Student: The target is ParE, the toxin of the bacterial parDE type II toxin-antitoxin system: MSCWTVRLTDRAAQDVEDILDWTLEQFGPLQLESYTDVINDALEALNAGPQLIDVRWRPELGDDVATLHVARHGRKGRHQLVFRVDETACLIEILRVLHDSMDLQRHLDS

The starting binder is an antibody Fv, numbered sequentially along each chain: VH: EVQLVQSGAEVKKPGSSVKVSCKASGYTFRSRAISWVRQAPGQGLEWMGVIGLGIDFINYAQKFQGRVTITADESTSTAYMELSSLRSEDTAVYYCARAAREIPGARKYWGQGTLVTVSS VL: NFMLTQPHSVSESPGKTVTISCTRSSGDIELDSVQWYQQRPGSAPTTVIYENNKRPSGVPDRFSGSIDSSSNSASLTISGLKTEDEADYYCQSGDFLSSVKVFGGGTKLTVL

Backbone model:
């Protein structure tokens, strides 16, 4: 049984806050509540480890870097979790939470 | 106090481009999205697109995809909307607008509007 | 994408009540909140209703909003009409996933 720990970097935590703030302002509290659940469900799925069928490994972004889109199991969304896996430490570190239309390489450098 | 101040009226020839500015003050510019809305004479409001610097996101209405470019300059707290390949149908007042947390979903702050006239 | 359809014009006498409809062509109206804007000639729009039925600070309580899921529509109701209410009124909603906003075609309110 894996005992993976999922941790948000300060930058990823800020990404989530900015996304939810934008969601509230642009679309209101109903969409805020719903999308908070979508993002949290994706984060919780990674507690089972990075070997999920819908994880996409991204060697072009760096060693042990992968993404998981938040639109899973009929949930709707437009963001992906960008994370690094440390198998020795059993750690998944969320580096960024970015819109799926973005150039990931460009936005990871910031 | 939040203010959005737009550039002055412009007269353009068909086939040219126009770039309207929207200078923001009274808040942290990158923390809030700026939307663009236009209104042709005697017509209704038409949403054109949005830029959200804080979430690194730009989106356009499909009608304007390929002709509109929305940008921002953080150093001057100014958003821009550029519309290319102008036609007489693009004659309109162009507004920038910003949402506010106290009225979620709505645009609370509007620029004064910029009239763009496209005539030969 | 979807459309929001409003009547082109409505009119009513001072002191009376008018209702302006806004029908959504696709998707459920209750899933994306409806805003209403008032616009007087030569001015930018101002918000009179947000989140379907809430009033911003400073908007008189004679303005009210509602939605009706069975007809997939929203309504703006203005009671106790005053001549200053003569304006164009726009409903607005959106689509969260595509991050777009859509305005209705607008309704010219005449107070006779």
């Amino acid at each position: 049984m894996s005992c993976w720990t999922v941790r948000l970097t300060d930058r990823a935590a800020q990404d989530v806050e900015d996304i939810l703030d934008w969601t509230l302002e642009q679309f209101g509290p109903l969409q805020l509540e719903s999308y908070t659940d979508v993002i949290n469900d994706a984060l919780e799925a990674l507690n089972a480890g990075p070997q999920l069928i819908d994880v996409r490994w991204r060697p072009e972004l760096g060693d042990d870097v992968a993404t998981l889109h938040v639109a899973r199991h009929g949930r709707k969304g437009r963001h992906q979790l960008v994370f690094r896996v440390d198998e020795t430490a059993c750690l998944i570190e969320i580096l960024r939470v970015l819109h799926d239309s973005m150039d990931l390489q460009r936005h990871l450098d910031s | 106090e939040v203010q959005l101040v737009q550039s002055g009226a412009e007269v353009k020839k068909p086939g040219s481009s126009v770039k309207v500015s929207c200078k923001a003050s009274g808040y942290t510019f990158r923390s809030r999205a700026i939307s663009w809305v236009r209104q042709a004479p005697g017509q209704g409001l038409e949403w054109m697109g949005v830029i959200g610097l804080g979430i690194d996101f730009i989106n356009y209405a499909q009608k304007f995809q390929g002709r509109v470019t929305i940008t921002a300059d953080e150093s001057t707290s100014t958003a821009y909307m550029e519309l290319s390949s102008l036609r007489s149908e693009d004659t309109a007042v162009y507004y920038c607008a910003r949402a506010a947390r106290e009225i979620p979903g709505a645009r609370k702050y509007w620029g004064q509007g910029t009239l763009v006239t496209v005539s030969s | 994408n979807f459309m929001l359809t409003q009547p082109h014009s409505v009119s009513e006498s001072p002191g009376k009540t008018v209702t302006i409809s806004c029908t959504r062509s696709s998707g459920d109206i209750e899933l994306d909140s409806v805003q209403w804007y008032q616009q007087r000639p030569g001015s930018a729009p101002t918000t009179v209703i947000y989140e379907n039925n809430k009033r911003p600070s400073g908007v008189p309580d004679r303005f009210s909003g509602s939605i009706d899921s069975s007809s997939n529509s929203a309504s703006l109701t203005i009671s106790g009409l005053k001549t200053e209410d003569e304006a164009d009124y726009y409903c607005q909603s959106g689509d969260f996933l595509s991050s777009v906003k859509v305005f209705g075609g607008g309704t010219k309110l005449t107070v006779l």

Where do they meet?

Tutor: Mostly along the target's largely helical stretch from Asp18 to Tyr35. The heavy chain faces its acidic Asp21 and Glu25 and surrounds Trp22, while the light chain covers target Phe27, Gln31 and the loop from Lys76 to Arg78. Every structure and binding outcome here is a computed prediction, with nothing measured.

Student: What happens with heavy-chain Arg101Gly and light-chain Phe96Trp?

Tutor: The arginine forms a salt bridge with target Asp21, and the phenylalanine sits against target Thr23, Phe27, Gln31 and Tyr35. Predicted binding is greatly reduced. No reliable pose emerges, so lost charge and excess ring size are only possible explanations.

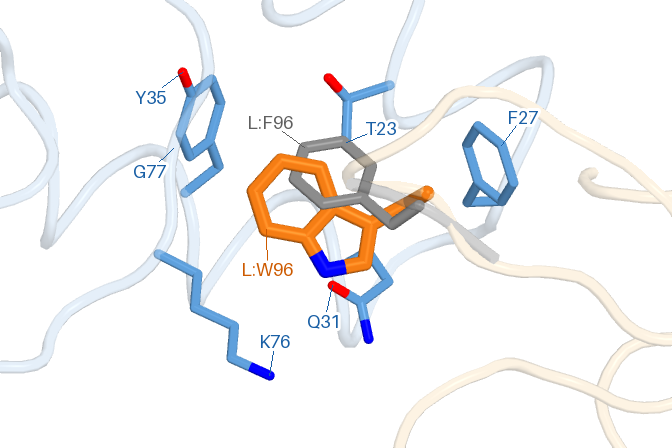
Light-chain Phe96Trp near target Thr23, Phe27, Gln31 and Tyr35, with the old side chain gray, the new one orange and target residues blue. Dashes in these pictures mark polar contacts in a single prediction; a bond that most other predictions lack is treated as absent in the text.

Student: And heavy-chain Arg101Ser with light-chain Phe96Asn?

Tutor: The same salt bridge and aromatic packing are at stake. This variant is a far poorer predicted binder than the start, and its placement is uncertain. Small polar groups probably cannot replace a long cation and a hydrophobic ring.

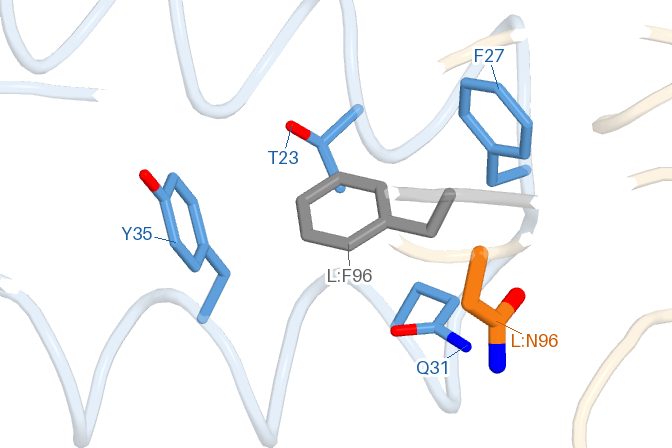
Light-chain Phe96Asn, laid onto the earlier design's pose, with target Thr23, Phe27, Gln31 and Tyr35.

Student: What about heavy-chain Ser31Thr/Arg101Ile?

Tutor: Ser31, in CDR-H1, has no lasting target contact, while Arg101, in CDR-H3, pairs with target Asp21. The variant is predicted to bind more weakly. Again there is no dependable pose, though the missing charge is a plausible cause.

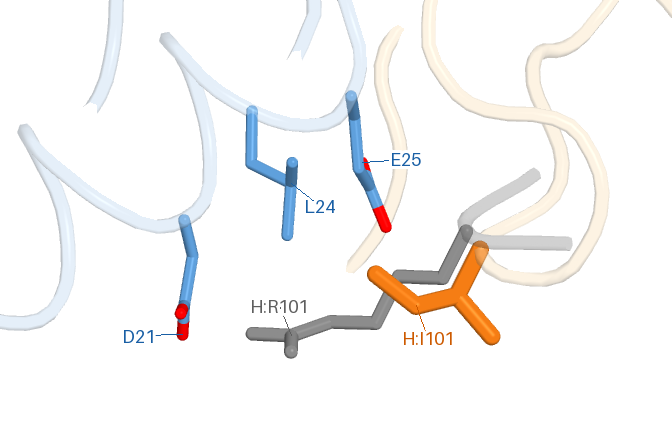
Heavy-chain Arg101Ile with target Asp21, Leu24 and Glu25.

Student: How does heavy-chain Gly52Ala/Ala100Ser fare?

Tutor: Gly52, in CDR-H2, makes no consistent contact, and Ala100, in CDR-H3, only grazes target Glu25. Predicted binding is greatly improved, and this replaces the start as the working design. Ala52 brushes target Trp22 and Ser100 still grazes Glu25, which hardly explains the gain. Alanine might steady its loop, but neither swap is tested alone.

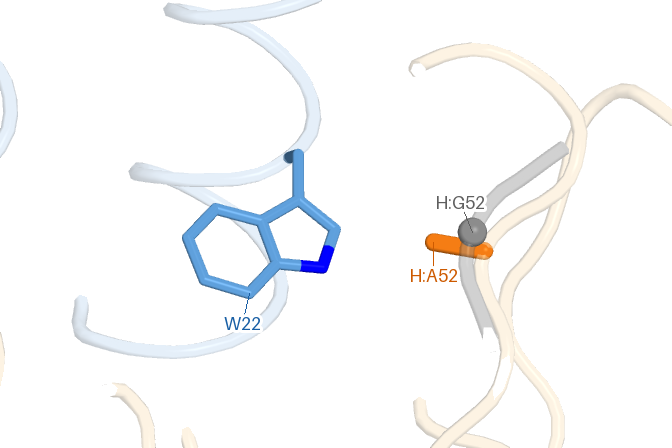
Heavy-chain Gly52Ala beside target Trp22.

Student: What does light-chain Leu97Glu/Lys101Gln do to that design?

Tutor: Both lie in CDR-L3. Leu97 rests on target Lys76, Gly77 and Arg78; Lys101 touches target Phe27 and hydrogen-bonds to the Gln26 backbone. The pair is predicted to be neutral and is not kept. Glu97 forms a salt bridge with Lys76 and Gln101 preserves the hydrogen bond, but both give up packing, perhaps offsetting the new attraction.

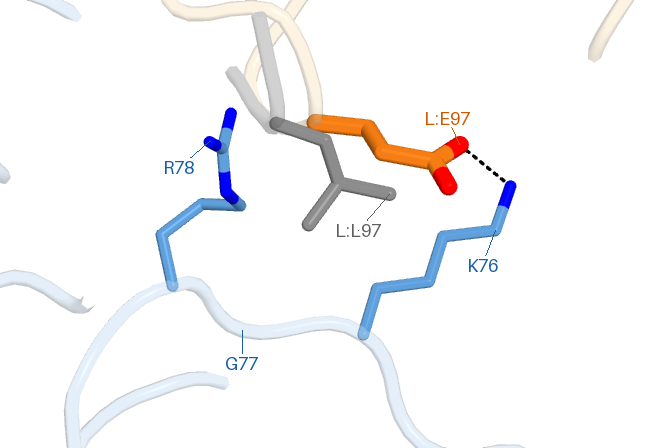
Light-chain Leu97Glu with target Lys76, Gly77 and Arg78.

Student: And heavy-chain Arg101Glu with light-chain Leu31Ile?

Tutor: The arginine pairs with target Asp21 and lies against Glu25, while the leucine's backbone hydrogen-bonds to target Gln31. These swaps are predicted to impair binding. The new residues only skim Glu25 and Gln31, respectively, and heavy-chain Arg32 also loses its bridge to Asp21. An acid facing two target acids probably suffers repulsion.

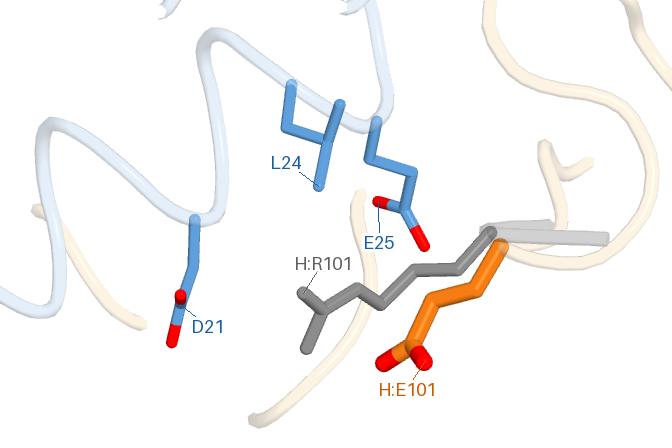
Heavy-chain Arg101Glu with target Asp21, Leu24 and Glu25.

Student: What about heavy-chain Gly105Asn with light-chain Leu97Asp?

Tutor: Gly105 bonds backbone to backbone with target Glu25, and Leu97 covers the target's basic loop. Predicted binding is essentially unchanged, so the working design stays. Asn105 keeps that bond and adds contacts with target Gln26 and Phe27, while Asp97 hydrogen-bonds with target Gly77 and Arg78. The cost of taking polar groups out of water may cancel these additions.

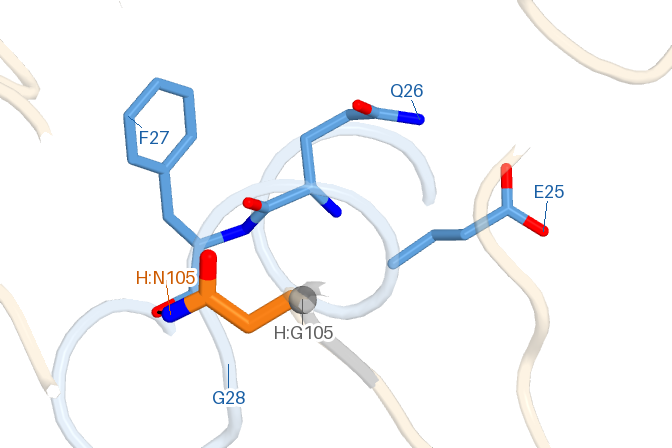
Heavy-chain Gly105Asn with target Glu25, Gln26, Phe27 and Gly28.

Student: How about heavy-chain Asp56Pro with light-chain Phe96Tyr?

Tutor: Asp56 touches and hydrogen-bonds to target His107, and Phe96 occupies the patch around target Phe27 and Tyr35. The combination is predicted to be strongly deleterious. Without a trustworthy pose, the cause is open: proline could distort CDR-H2, or the added hydroxyl could fit badly.

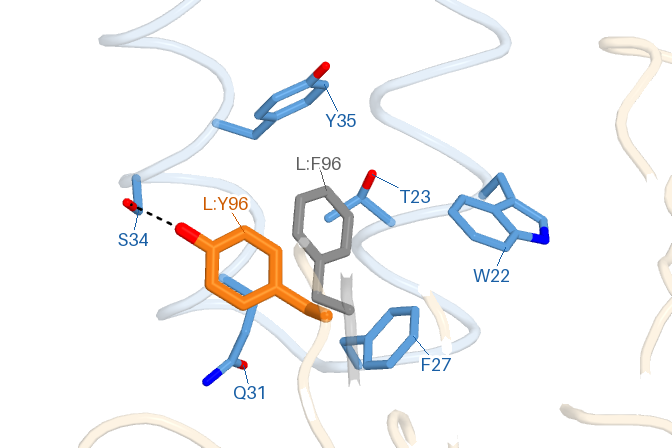
Light-chain Phe96Tyr with target Thr23, Phe27, Gln31 and Tyr35.

Student: And heavy-chain Ala99Ile with light-chain Leu31Ser?

Tutor: Ala99 nestles against target Glu25, and Leu31 bonds through its backbone to target Gln31. This variant is predicted to bind much more weakly. Ser31 keeps its bond, but Ile99 makes only glancing contact. Despite new light-chain hydrogen bonds, heavy-chain Arg101, Gly105 and Arg107 lose their links to target Asp21, Glu25 and Gln26, suggesting that the branched side chain displaces CDR-H3.

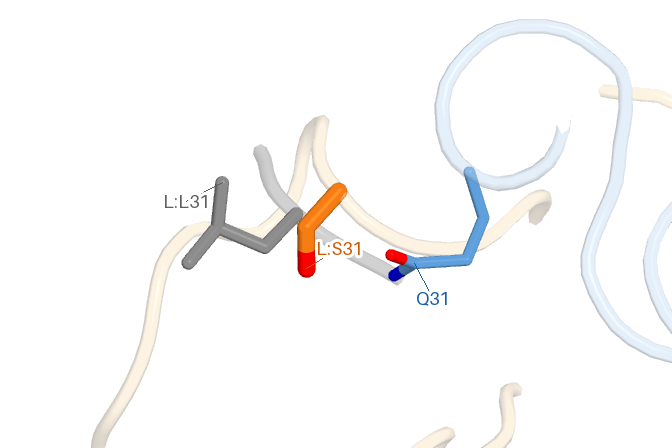
Light-chain Leu31Ser beside target Gln31.

Student: What comes of light-chain Glu51Asp/Asp95Thr?

Tutor: Glu51, in CDR-L2, leans on target Pro29, and Asp95, in CDR-L3, just reaches target Phe27. Predicted binding is sharply reduced. Both contacts persist and changes elsewhere are small, so the contacts leave this unexplained.

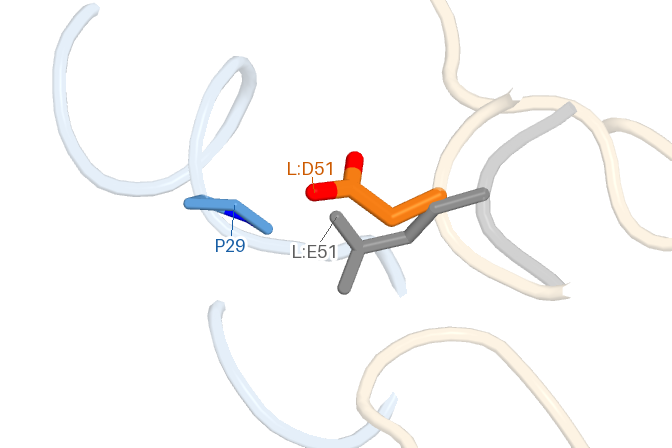
Light-chain Glu51Asp beside target Pro29.

Student: And heavy-chain Arg32Asp with light-chain Phe96Val?

Tutor: Arg32, in CDR-H1, forms salt bridges with target Asp21 and Glu25, while Phe96 meets the target's Phe27 patch. The result is a much poorer predicted binder, with no reliable placement. Charge reversal and loss of the ring could both contribute.

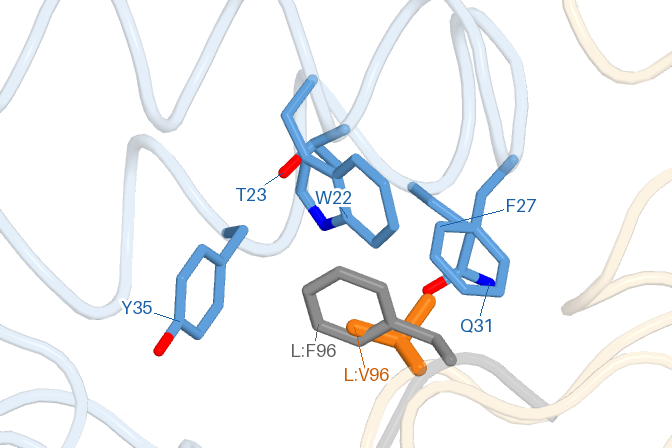
Light-chain Phe96Val with target Thr23, Phe27, Gln31 and Tyr35.

Student: What about heavy-chain Arg32Tyr with light-chain Leu97Glu?

Tutor: Arg32 holds those two acids, and Leu97 lies along the target's basic loop. Predicted binding is reduced. Tyr32 finds no stable contact, Glu97 touches only target Lys76, and heavy-chain Arg101 loses its salt bridge. Since Leu97Glu also appears in a neutral variant, suspicion leans toward losing the arginine.

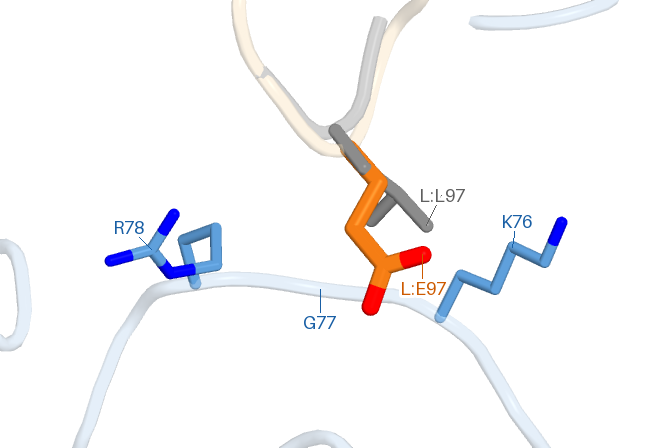
Light-chain Leu97Glu near target Lys76, Gly77 and Arg78.

Student: And heavy-chain Arg32Tyr/Phe57Leu?

Tutor: Besides the arginine's bridges, this involves the CDR-H2 phenylalanine, which lies against target Trp22 and His99. The pair is predicted to be deleterious. Tyr32 merely brushes target Glu25, Leu57 keeps only Trp22, and heavy-chain Arg101 again loses its bridge. Weaker charge pairing and reduced packing may both matter.

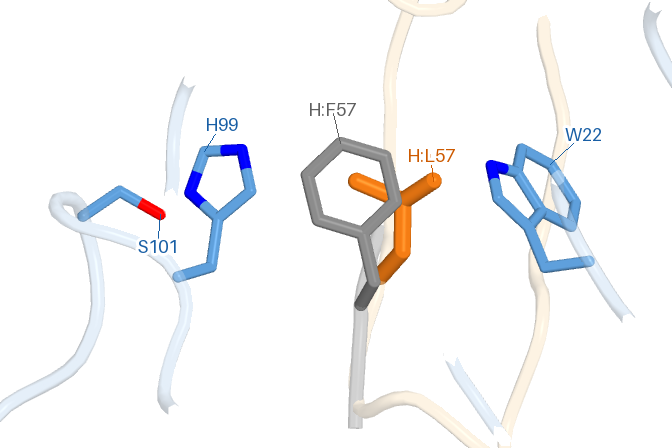
Heavy-chain Phe57Leu with target Trp22, His99 and Ser101.

Student: How does heavy-chain Asp56Ser with light-chain Asp32Ser fare?

Tutor: These aspartates hydrogen-bond to target His107 and Gln31, respectively. The variant is predicted to bind more weakly. Ser56 touches target Met102 instead, Ser32 has no steady partner, and light-chain Leu31 loses its bond to Gln31. Serine may be too short to make the original bonds.

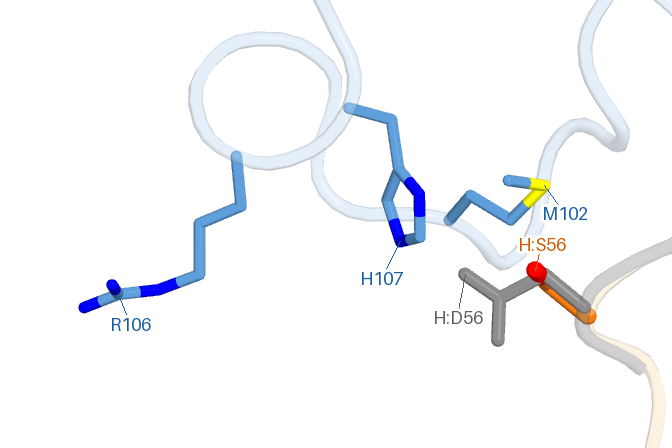
Heavy-chain Asp56Ser with target Met102, Arg106 and His107.

Student: What about light-chain Ser99Glu/Lys101Gln?

Tutor: Ser99, in CDR-L3, touches target Trp22, and Lys101 contacts target Phe27 and the Gln26 backbone. The pair is predicted to be beneficial and enters the working design. Glu99 forms a salt bridge with target Arg78 and a hydrogen bond with target His99, while Gln101 retains the backbone bond. The glutamate's new partners are a likely reason, although that swap is never tested alone.

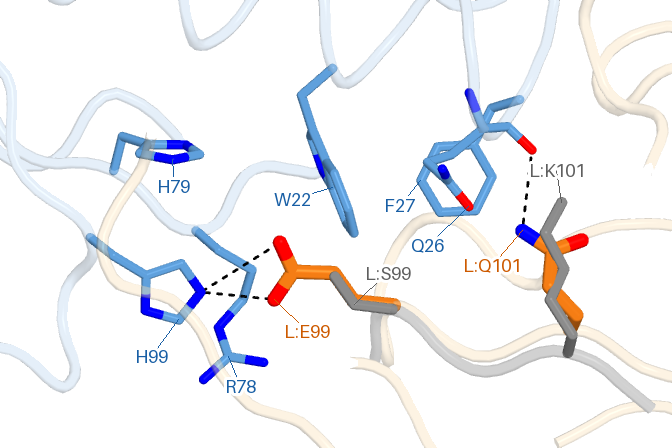
Light-chain Ser99Glu/Lys101Gln with target Trp22, Gln26, Phe27, Arg78 and His99.

Student: And heavy-chain Arg107Phe with light-chain Gln101His?

Tutor: Both old residues hydrogen-bond to target Gln26, the glutamine to its backbone. This variant is predicted to bind more tightly and becomes the working design. Phe107 only grazes Gln26, whereas His101 hydrogen-bonds to it and packs against both it and target Phe27. A polar ring may suit this mixed surface, but either swap could contribute.

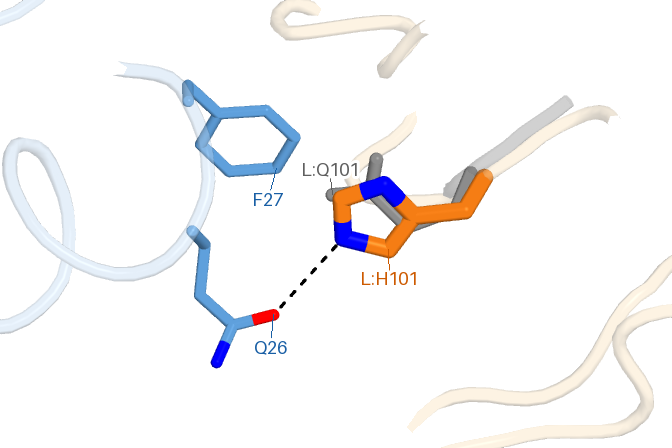
Light-chain Gln101His with target Gln26 and Phe27.

Student: What does heavy-chain Ile55Glu/Ala99Arg do?

Tutor: Ile55, in CDR-H2, rests on target Asp18 and Trp22, and Ala99 on target Glu25. The swaps are predicted to impair binding. Glu55 keeps Trp22 but leaves Asp18, possibly through repulsion. Arg99 reaches target Glu25 and Gln26, yet heavy-chain Arg32 loses its bridge to target Asp21, perhaps from crowding.

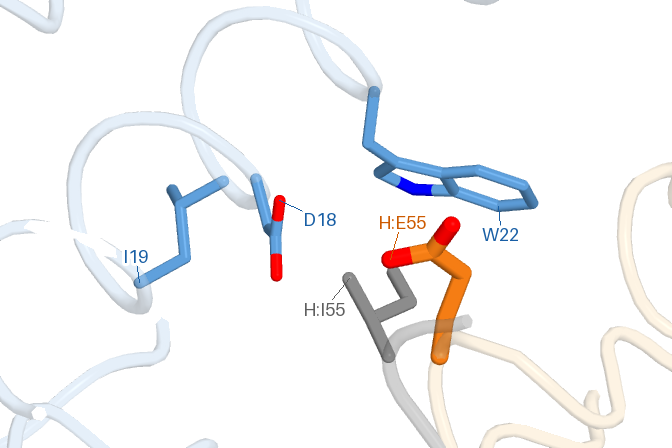
Heavy-chain Ile55Glu with target Asp18, Ile19 and Trp22.

Student: Which design comes out best overall?

Tutor: The one carrying heavy-chain Gly52Ala/Ala100Ser/Arg107Phe and light-chain Ser99Glu/Lys101His. It is a far better predicted binder than the start, with a confidently modelled interface. Its sequence is: VH: EVQLVQSGAEVKKPGSSVKVSCKASGYTFRSRAISWVRQAPGQGLEWMGVIALGIDFINYAQKFQGRVTITADESTSTAYMELSSLRSEDTAVYYCARASREIPGAFKYWGQGTLVTVSS VL: NFMLTQPHSVSESPGKTVTISCTRSSGDIELDSVQWYQQRPGSAPTTVIYENNKRPSGVPDRFSGSIDSSSNSASLTISGLKTEDEADYYCQSGDFLSEVHVFGGGTKLTVL

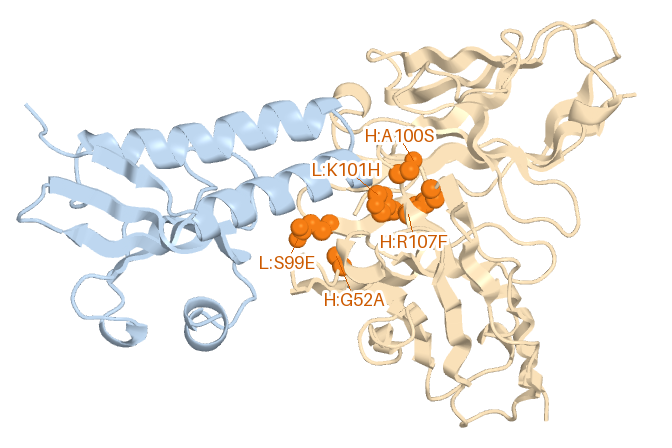
The whole final complex, with the target pale blue, the binder pale orange and side chains that differ from the start as orange spheres.

Student: So what does this target want from a binder?

Tutor: The predictions favor arginines at heavy-chain 32 and 101, facing target Asp21 and Glu25. Around target Trp22 they favor a hydrophobic surface, including heavy-chain Ala52, Ile55 and Phe57, and on the target's Phe27 patch, light-chain Phe96. Polar partners complete the interface: light-chain Glu99 for target Arg78 and His99, light-chain His101 for target Gln26, light-chain Asp32 for target Gln31, and heavy-chain Asp56 for target His107. Light-chain 97 appears to tolerate acids, and heavy-chain 105 asparagine.

The predictions disfavor variants that remove either of those arginines, replace light-chain Phe96, enlarge heavy-chain Ala99 or put an acid against the target's acidic helix. Even the mild-looking light-chain Glu51Asp/Asp95Thr is predicted to be very costly. Because the swaps all come in pairs, each preference at a single position remains an inference.